# Fitting a helical minibinder to a bacterial PIN toxin

How does a small protein cover a greasy patch while satisfying the charges around it? This site on a bacterial PIN toxin poses that problem, with leucines and aromatic rings lying among lysine, arginine and glutamate. The structures and binding effects that follow all come from computation, not experiment.

Target sequence: MRLFFDSNVILDYLIPTNSFHEEASKIVKTVFEGKVEGFISAHSMTDIFYISRKYMSIEERRRFLILIASFFQIVVENKDDFLYVLNDENFFDLEDGLQMRCAENANLDYIVTENLKDFVNSKVKSISIKEALAKV

Starting binder sequence: SELEEELEEARLLRAILINMIDAAQFAIKRFEKKGNPEKAEFFKQQLEELQAMLKETEKKEKELEEKVKKEQ

Predicted complex (target, then binder):
């Protein structure tokens, strides 16, 4: 099973006080164990680095992203991907739009997210963490 | 108080570092299984750095606990 991970699920894994931390830890560990092929978008790496600055030093964030990159495959965005997202009649959010486009480009099975409303227009079906765990 | 906030931040970081140590141990096992000793050694070095960061965080946590006790 080949899953695209919303950057927020990676942050839920990282930050123990987040409400979905326990569930996110379980699904991320299935990637560590090789039971699931995990994918993230390239821009998610920078988003995670920026958001985690509240909790972690530059070196702590750097080492976390090195670990993430060792387990997750990274889907890159090109110029056409940005223009596709920005020209979409249903454009709402650039980051979520790029995540949906990356999942589509990689022909992935599902997008894992707790923000299902943000992915309602995705060609790749979005599922909750609990739904993803039930499929493993 | 400011000391209580610093203590909570230290405890949060401690928990984060424990999770990263667990992930590093998975990475070491993965690259040993794949027969990639260079990457396995790289993550052994990352594990050592993370363990040092954890010790420093635990030391800071203990110092903050003592200071918070003195405020009370």
């Amino acid at each position: 099973m080949r899953l695209f991970f919303d950057s927020n699920v990676i942050l839920d894994y990282l930050i123990p006080t987040n409400s979905f931390h326990e569930e996110a830890s379980k699904i991320v560990k299935t990637v560590f164990e090789g039971k699931v092929e995990g994918f993230i978008s390239a821009h998610s790496m920078t988003d995670i680095f920026y958001i985690s600055r509240k909790y972690m030093s530059i070196e702590e964030r750097r080492r976390f992203l090195i670990l993430i990159a060792s387990f997750f495959q990274i889907v890159v965005e090109n110029k056409d991907d940005f223009l596709y997202v920005l020209n979409d009649e249903n454009f709402f959010d650039l980051e979520d739009g790029l995540q949906m486009r990356c999942a589509e480009n990689a022909n992935l099975d599902y997008i894992v997210t707790e923000n299902l409303k943000d992915f309602v227009n995705s060609k790749v079906k979005s599922i909750s963490i609990k739904e993803a765990l039930a499929k493993v | 108080s400011e000391l209580e906030e610093e203590l909570e931040e230290a405890r949060l970081l401690r928990a984060i570092l424990i999770n990263m140590i667990d992930a590093a141990q998975f990475a070491i096992k993965r690259f040993e299984k794949k027969g990639n000793p260079e990457k396995a050694e790289f993550f052994k070095q990352q594990l050592e750095e993370l363990q040092a960061m954890l010790k420093e965080t635990e030391k800071k946590e203990k110092e903050l606990e003592e200071k918070v006790k003195k405020e009370q």

The binder's first helix lays Ile16, Met20, Ala23 and Phe26 along the target's hydrophobic surface, while its second gathers around target Arg63. Each step mutates the best design so far and is judged against it. Residues belong to the binder unless marked as the target's.

## Step 1: Ile16 to Leu, Phe42 to Tyr, Glu49 to Arg

Suppose we introduce these mutations. What happens to binding?

Prediction: Binding decreases sharply.

No reliable complex emerges. Glu49 starts in a salt bridge with target Arg63, so arginine plausibly turns attraction into repulsion, though the other mutations may contribute.

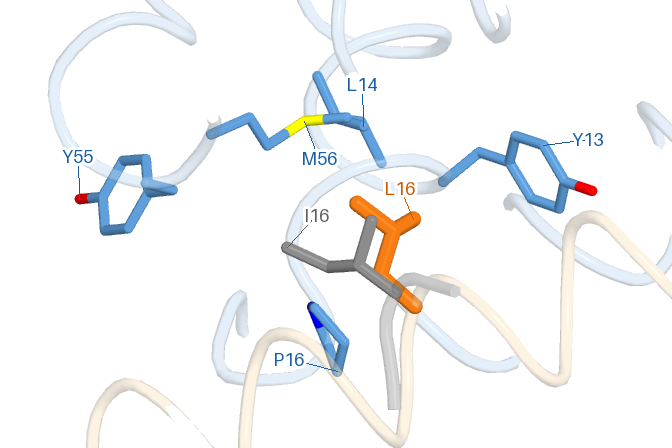
Ile16 to Leu (old side chain gray, new orange), with target Leu14, Pro16 and Met56 in blue. Throughout, dashed lines are the polar contacts of just the one model drawn; the discussion ignores those that don't recur across predictions.

## Step 2: Ile16 to Tyr, Asp22 to Glu, Arg30 to Gln

Is this combination favourable or unfavourable for binding?

Prediction: Strongly unfavourable.

The binder's placement becomes uncertain. Ile16 normally nestles against target Leu14, Pro16 and Met56, where tyrosine may be too bulky.

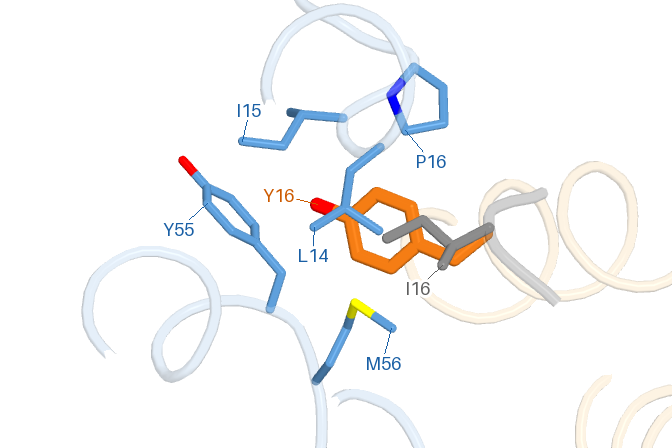
Ile16 to Tyr, beside target Leu14, Pro16 and Met56.

## Step 3: Leu12 to Arg, Arg30 to Trp, Phe43 to Asn, Leu50 to Tyr

True or false: these mutations strengthen predicted binding.

Prediction: False; it gets much weaker.

There is no dependable structure to inspect. Polar replacements probably sacrifice the packing of Leu12 on target Pro16 and Tyr55, and of Phe43 on target Ile66, Leu67 and Ser70.

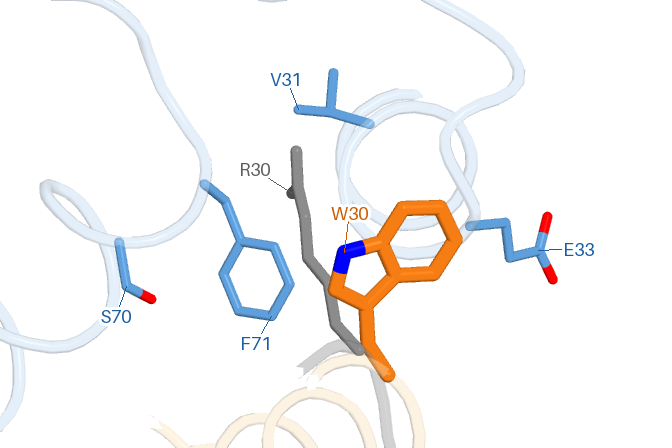
Arg30 to Trp, overlaid on the earlier pose near target Ser70 and Phe71.

## Step 4: Leu12 to Phe, Ile16 to Thr, Phe31 to Met, Glu49 to Ala

Does this variant outperform the best design so far?

Prediction: It underperforms badly.

The docking is unresolved. Threonine keeps isoleucine's branching but offers target Leu14 and Met56 less hydrocarbon, one possible cost among four changes.

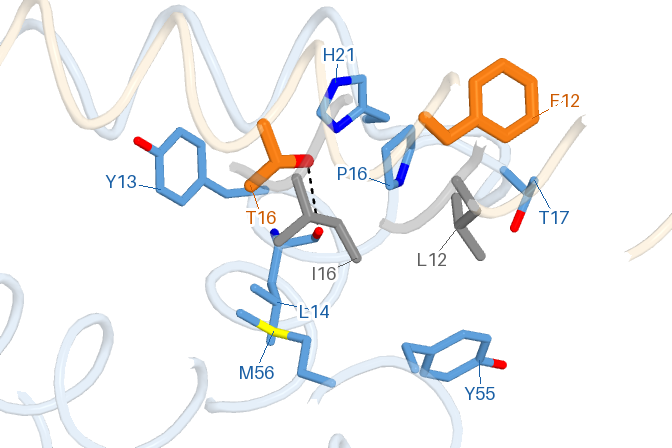
Ile16 to Thr and Leu12 to Phe, near target Leu14, Pro16 and Tyr55.

## Step 5: Ile16 to Met, Ala27 to Ser, Phe43 to Trp

Will these mutations improve, impair or maintain binding?

Prediction: They likely impair it severely.

Met16 reaches further, adding target Ile15 and Tyr55. However, Ser27 only grazes target Phe71, Arg30 leaves that ring, and Trp43 loses target Ile66. The gain at one end apparently cannot offset loosening at the other.

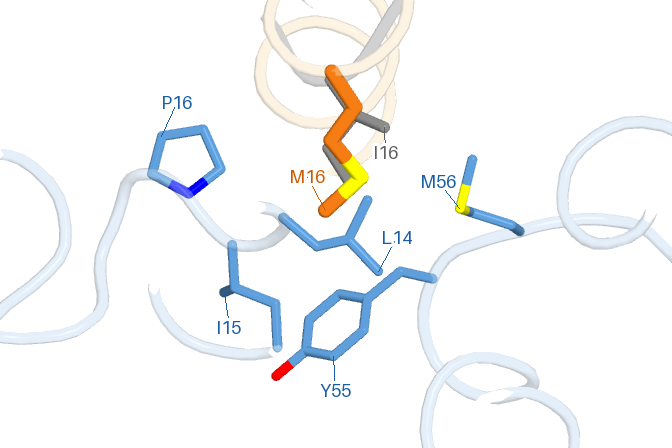
Ile16 to Met, among target Leu14, Ile15, Tyr55 and Met56.

## Step 6: Leu12 to Thr, Phe26 to Met, Ala27 to Thr, Gln46 to Glu

We need to match the best design so far. Does this variant clear that bar?

Prediction: No, it falls far short.

Glu46 turns a hydrogen bond with target Arg63 into a salt bridge, but Thr12 loses target Pro16. Met26 keeps target Phe32 and reaches Lys29 while giving up Glu33 and Phe71, suggesting that a ring spans this patch better.

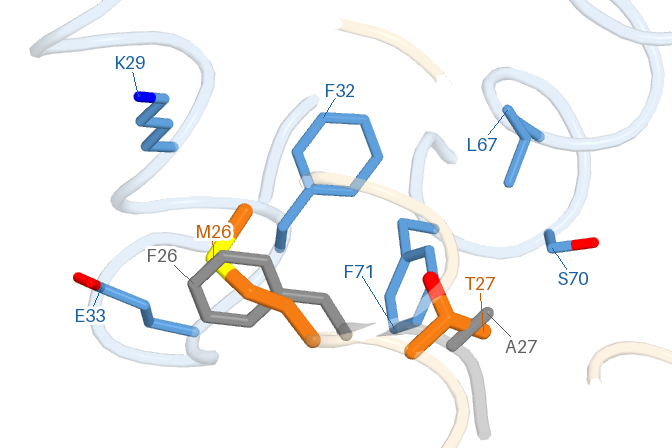
Phe26 to Met and Ala27 to Thr, facing target Phe32 and Phe71.

## Step 7: Ile16 to Glu, Arg30 to Lys, Glu49 to Asp

How does binding respond to these mutations?

Prediction: It drops steeply.

No convincing arrangement appears. Two changes conserve charge, but Glu16 brings a carboxylate to hydrophobic target Leu14 and Met56, where shedding water is probably costly.

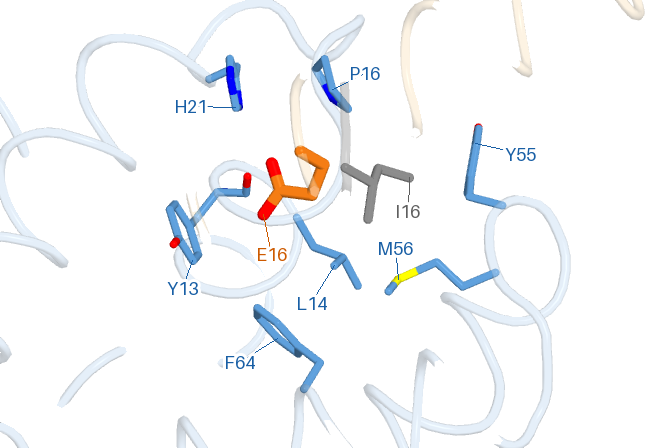
Ile16 to Glu, near target Leu14, Pro16 and Met56.

## Step 8: Leu13 to Ile, Ala23 to Pro, Glu49 to Asp, Met53 to Ser

Favourable or unfavourable for binding?

Prediction: Highly unfavourable.

Asp49 keeps the salt bridge, and Pro23 still meets target Phe32 and Leu67, though proline may strain the helix. Ile13 leaves target Glu60, and short Ser53 gives up most of methionine's packing on target Glu59, Glu60 and Arg63.

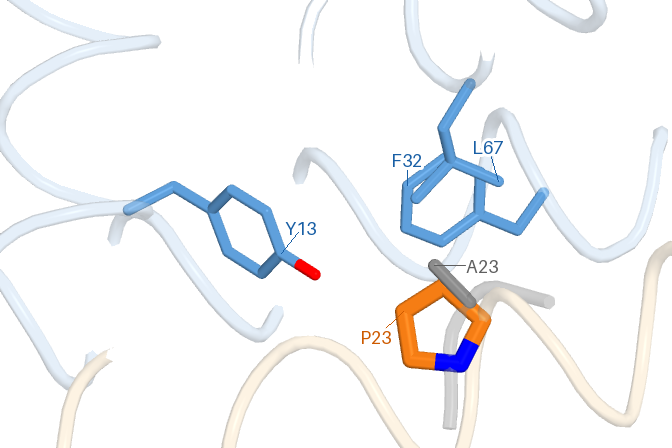
Ala23 to Pro, beside target Tyr13, Phe32 and Leu67.

## Step 9: Glu9 to Ile, Asp22 to Glu, Arg30 to Lys

True or false: this trio strengthens predicted binding.

Prediction: True, binding improves.

Lys30 stays on target Phe71 and adds a hydrogen bond to the backbone of target Ser70. Glu22 preserves the salt bridge with target Lys29, and Ile9 brushes target Lys54 and Tyr55, although Asn19 loses its hydrogen bond to target Tyr13. Credit cannot be divided, and all three mutations carry forward.

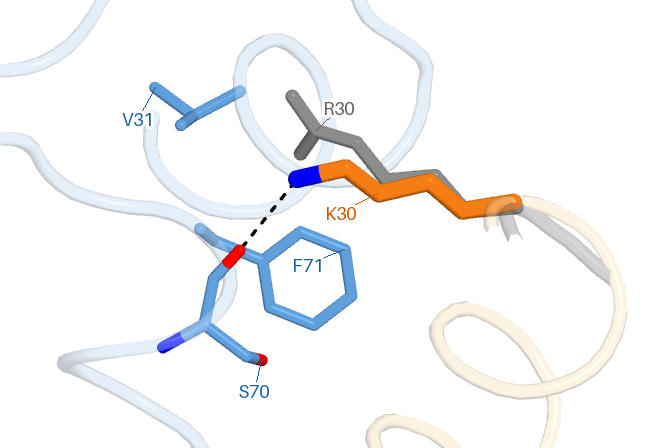
Arg30 to Lys, near target Ser70 and Phe71.

## Step 10: Leu13 to Asp, Ala27 to Tyr, Phe42 to Gly, Glu49 to Met

Is it correct that this variant outperforms the step 9 design?

Prediction: Incorrect; it trails far behind.

No trustworthy complex forms. Asp13 may repel target Glu60, Tyr27 may crowd target Phe71, and Gly42 has no side chain for target Ile66.

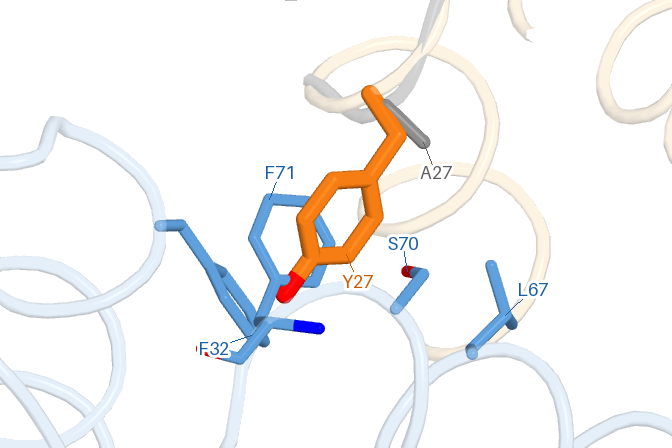
Ala27 to Tyr, overlaid on the earlier pose near target Leu67 and Phe71.

## Step 11: Leu12 to Ala, Ala15 to Gly, Asn19 to Glu

Is binding improved, impaired or maintained?

Prediction: Likely impaired.

Glu19 hydrogen-bonds to target Tyr13, but Ala12 loses target Thr17 and Tyr55, and Gly15 loses target Pro16. The binder shifts, perhaps for want of that support, and Ile16 trades target Pro16 and Met56 for Tyr13 and Phe64.

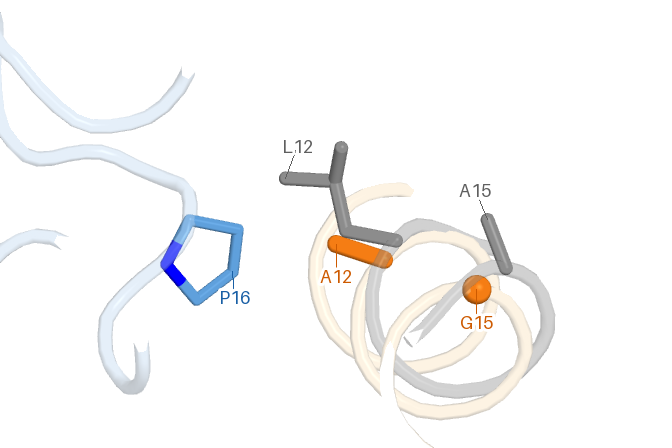
Leu12 to Ala and Ala15 to Gly near target Pro16, with the old binder overlaid on the new pose.

## Step 12: Leu13 to Glu, Ala23 to Gly, Gln46 to Arg

Does this variant at least equal the best design so far?

Prediction: No, it misses by a wide margin.

Its position is indeterminate. Glu13 and Arg46 would face like charges at target Glu60 and Arg63, while Gly23 removes the methyl that meets target Phe32 and Leu67.

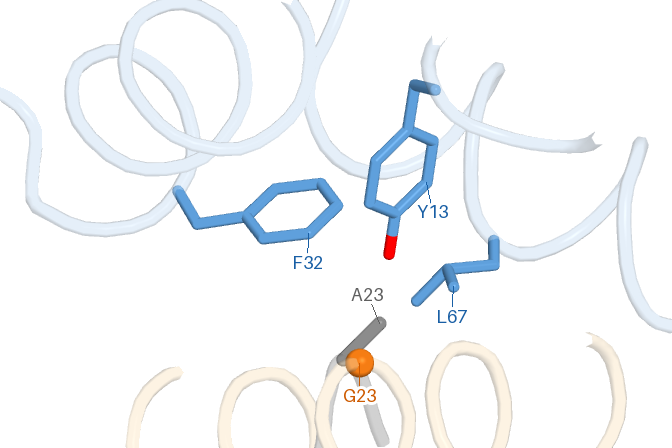
Ala23 to Gly, beside target Tyr13, Phe32 and Leu67.

## Step 13: Leu12 to Thr, Ile16 to Ala, Lys30 to Glu

What happens to binding with these three?

Prediction: It decreases greatly.

The complex is poorly defined. Ala16 probably leaves a gap beside target Leu14 and Met56, and Glu30 cannot donate lysine's hydrogen bond to target Ser70.

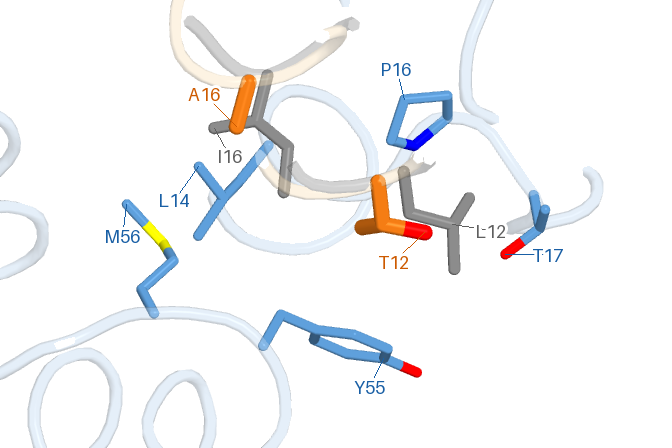
Leu12 to Thr and Ile16 to Ala, overlaid on the earlier pose near target Pro16, Tyr55 and Met56.

## Step 14: Leu13 to Phe, Ala24 to Ile, Phe31 to Met, Glu49 to Phe

Is this set favourable or unfavourable for binding?

Prediction: Very unfavourable.

No credible pose shows why. Rings may fit poorly beside target Glu60 and Arg63, or Ile24 may crowd target Leu67.

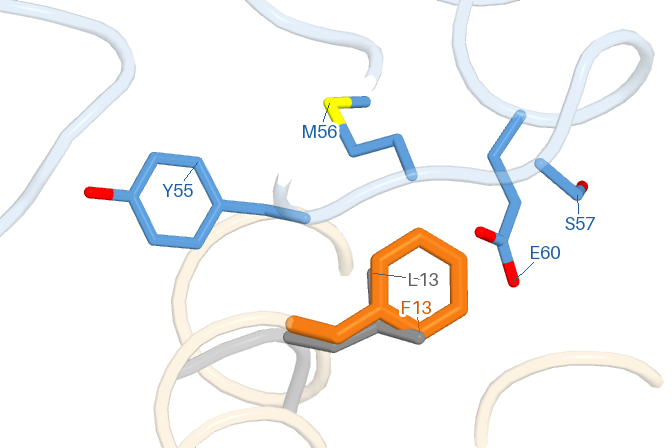
Leu13 to Phe, overlaid on the earlier pose near target Met56 and Glu60.

## Step 15: Leu12 to Thr, Ala23 to Ile, Phe31 to Tyr, Glu49 to Ala

True or false: these mutations strengthen predicted binding.

Prediction: True, it strengthens.

Ile23 keeps target Phe32 and Leu67 and adds Tyr13, Phe64 and Phe71, apparently filling an aromatic hollow. That is the likeliest gain, though it is not isolated. Thr12 retains only target Tyr55, Tyr31 still skims target Ser70, and Ala49 hardly reaches target Arg63. All four carry forward.

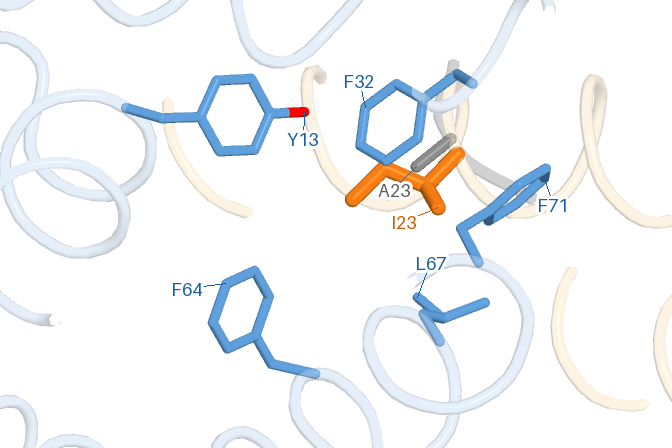
Ala23 to Ile, among target Tyr13, Phe32, Phe64, Leu67 and Phe71.

## Step 16: Met20 to Glu, Phe26 to Leu, Phe43 to Val, Gln46 to Asn

Does this variant outperform the step 15 design?

Prediction: It underperforms by far.

Asn46 still hydrogen-bonds to target Arg63, but Glu20 loses target Met56 and Arg63 and sets a charge against Phe64 and Leu67. Leu26 keeps only target Phe32, and Val43 scarcely reaches target Leu67, so the hydrophobic centre appears thinned.

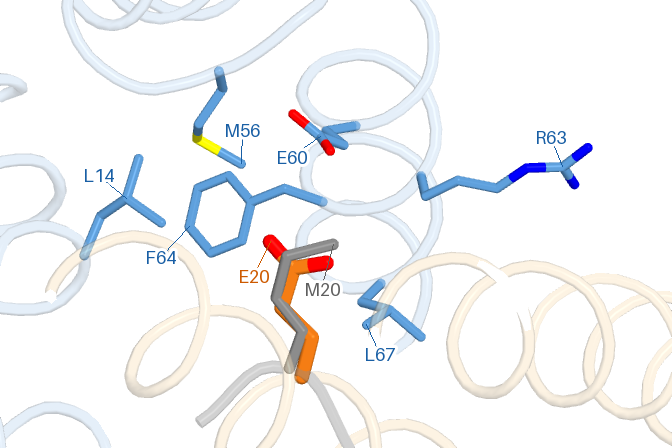
Met20 to Glu, near target Met56, Arg63, Phe64 and Leu67.

## What this target wants

The best design overall comes from step 15 and includes the step 9 mutations.

Final sequence: SELEEELEIARTLRAILINMIEIAQFAIKKYEKKGNPEKAEFFKQQLEALQAMLKETEKKEKELEEKVKKEQ

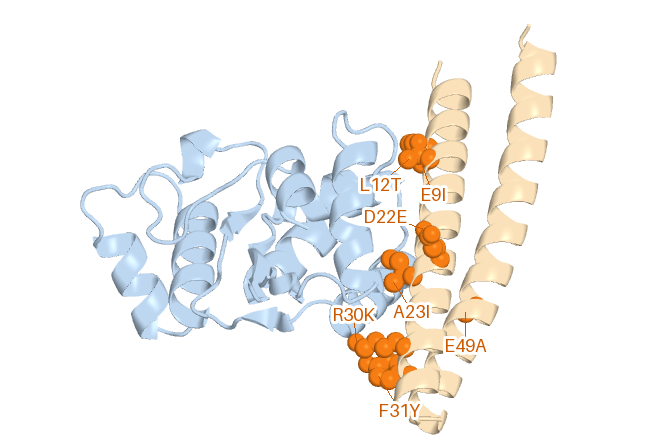
The final complex, target pale blue and binder pale orange, with side chains that differ from the start as orange spheres.

The predictions favour a hydrophobic ridge: Ile16 against target Leu14, Tyr55 and Met56, Met20 against target Phe64 and Leu67, and Ile23 in the aromatic hollow. Rings at 26, 42 and 43 and a small Ala27 flank it, while Leu13 and Met53 cover target Glu60. Polar partners suit the rim, with Glu22 for target Lys29, Lys30 for the target Ser70 backbone and Gln46 for target Arg63.

They disfavour charges on the ridge, like charges facing target Glu60 or Arg63, helical glycine or proline, and shrinking the central side chains. Every variant replacing Ile16 is predicted to bind much worse, but since mutations always come in groups, each single-position preference remains an inference.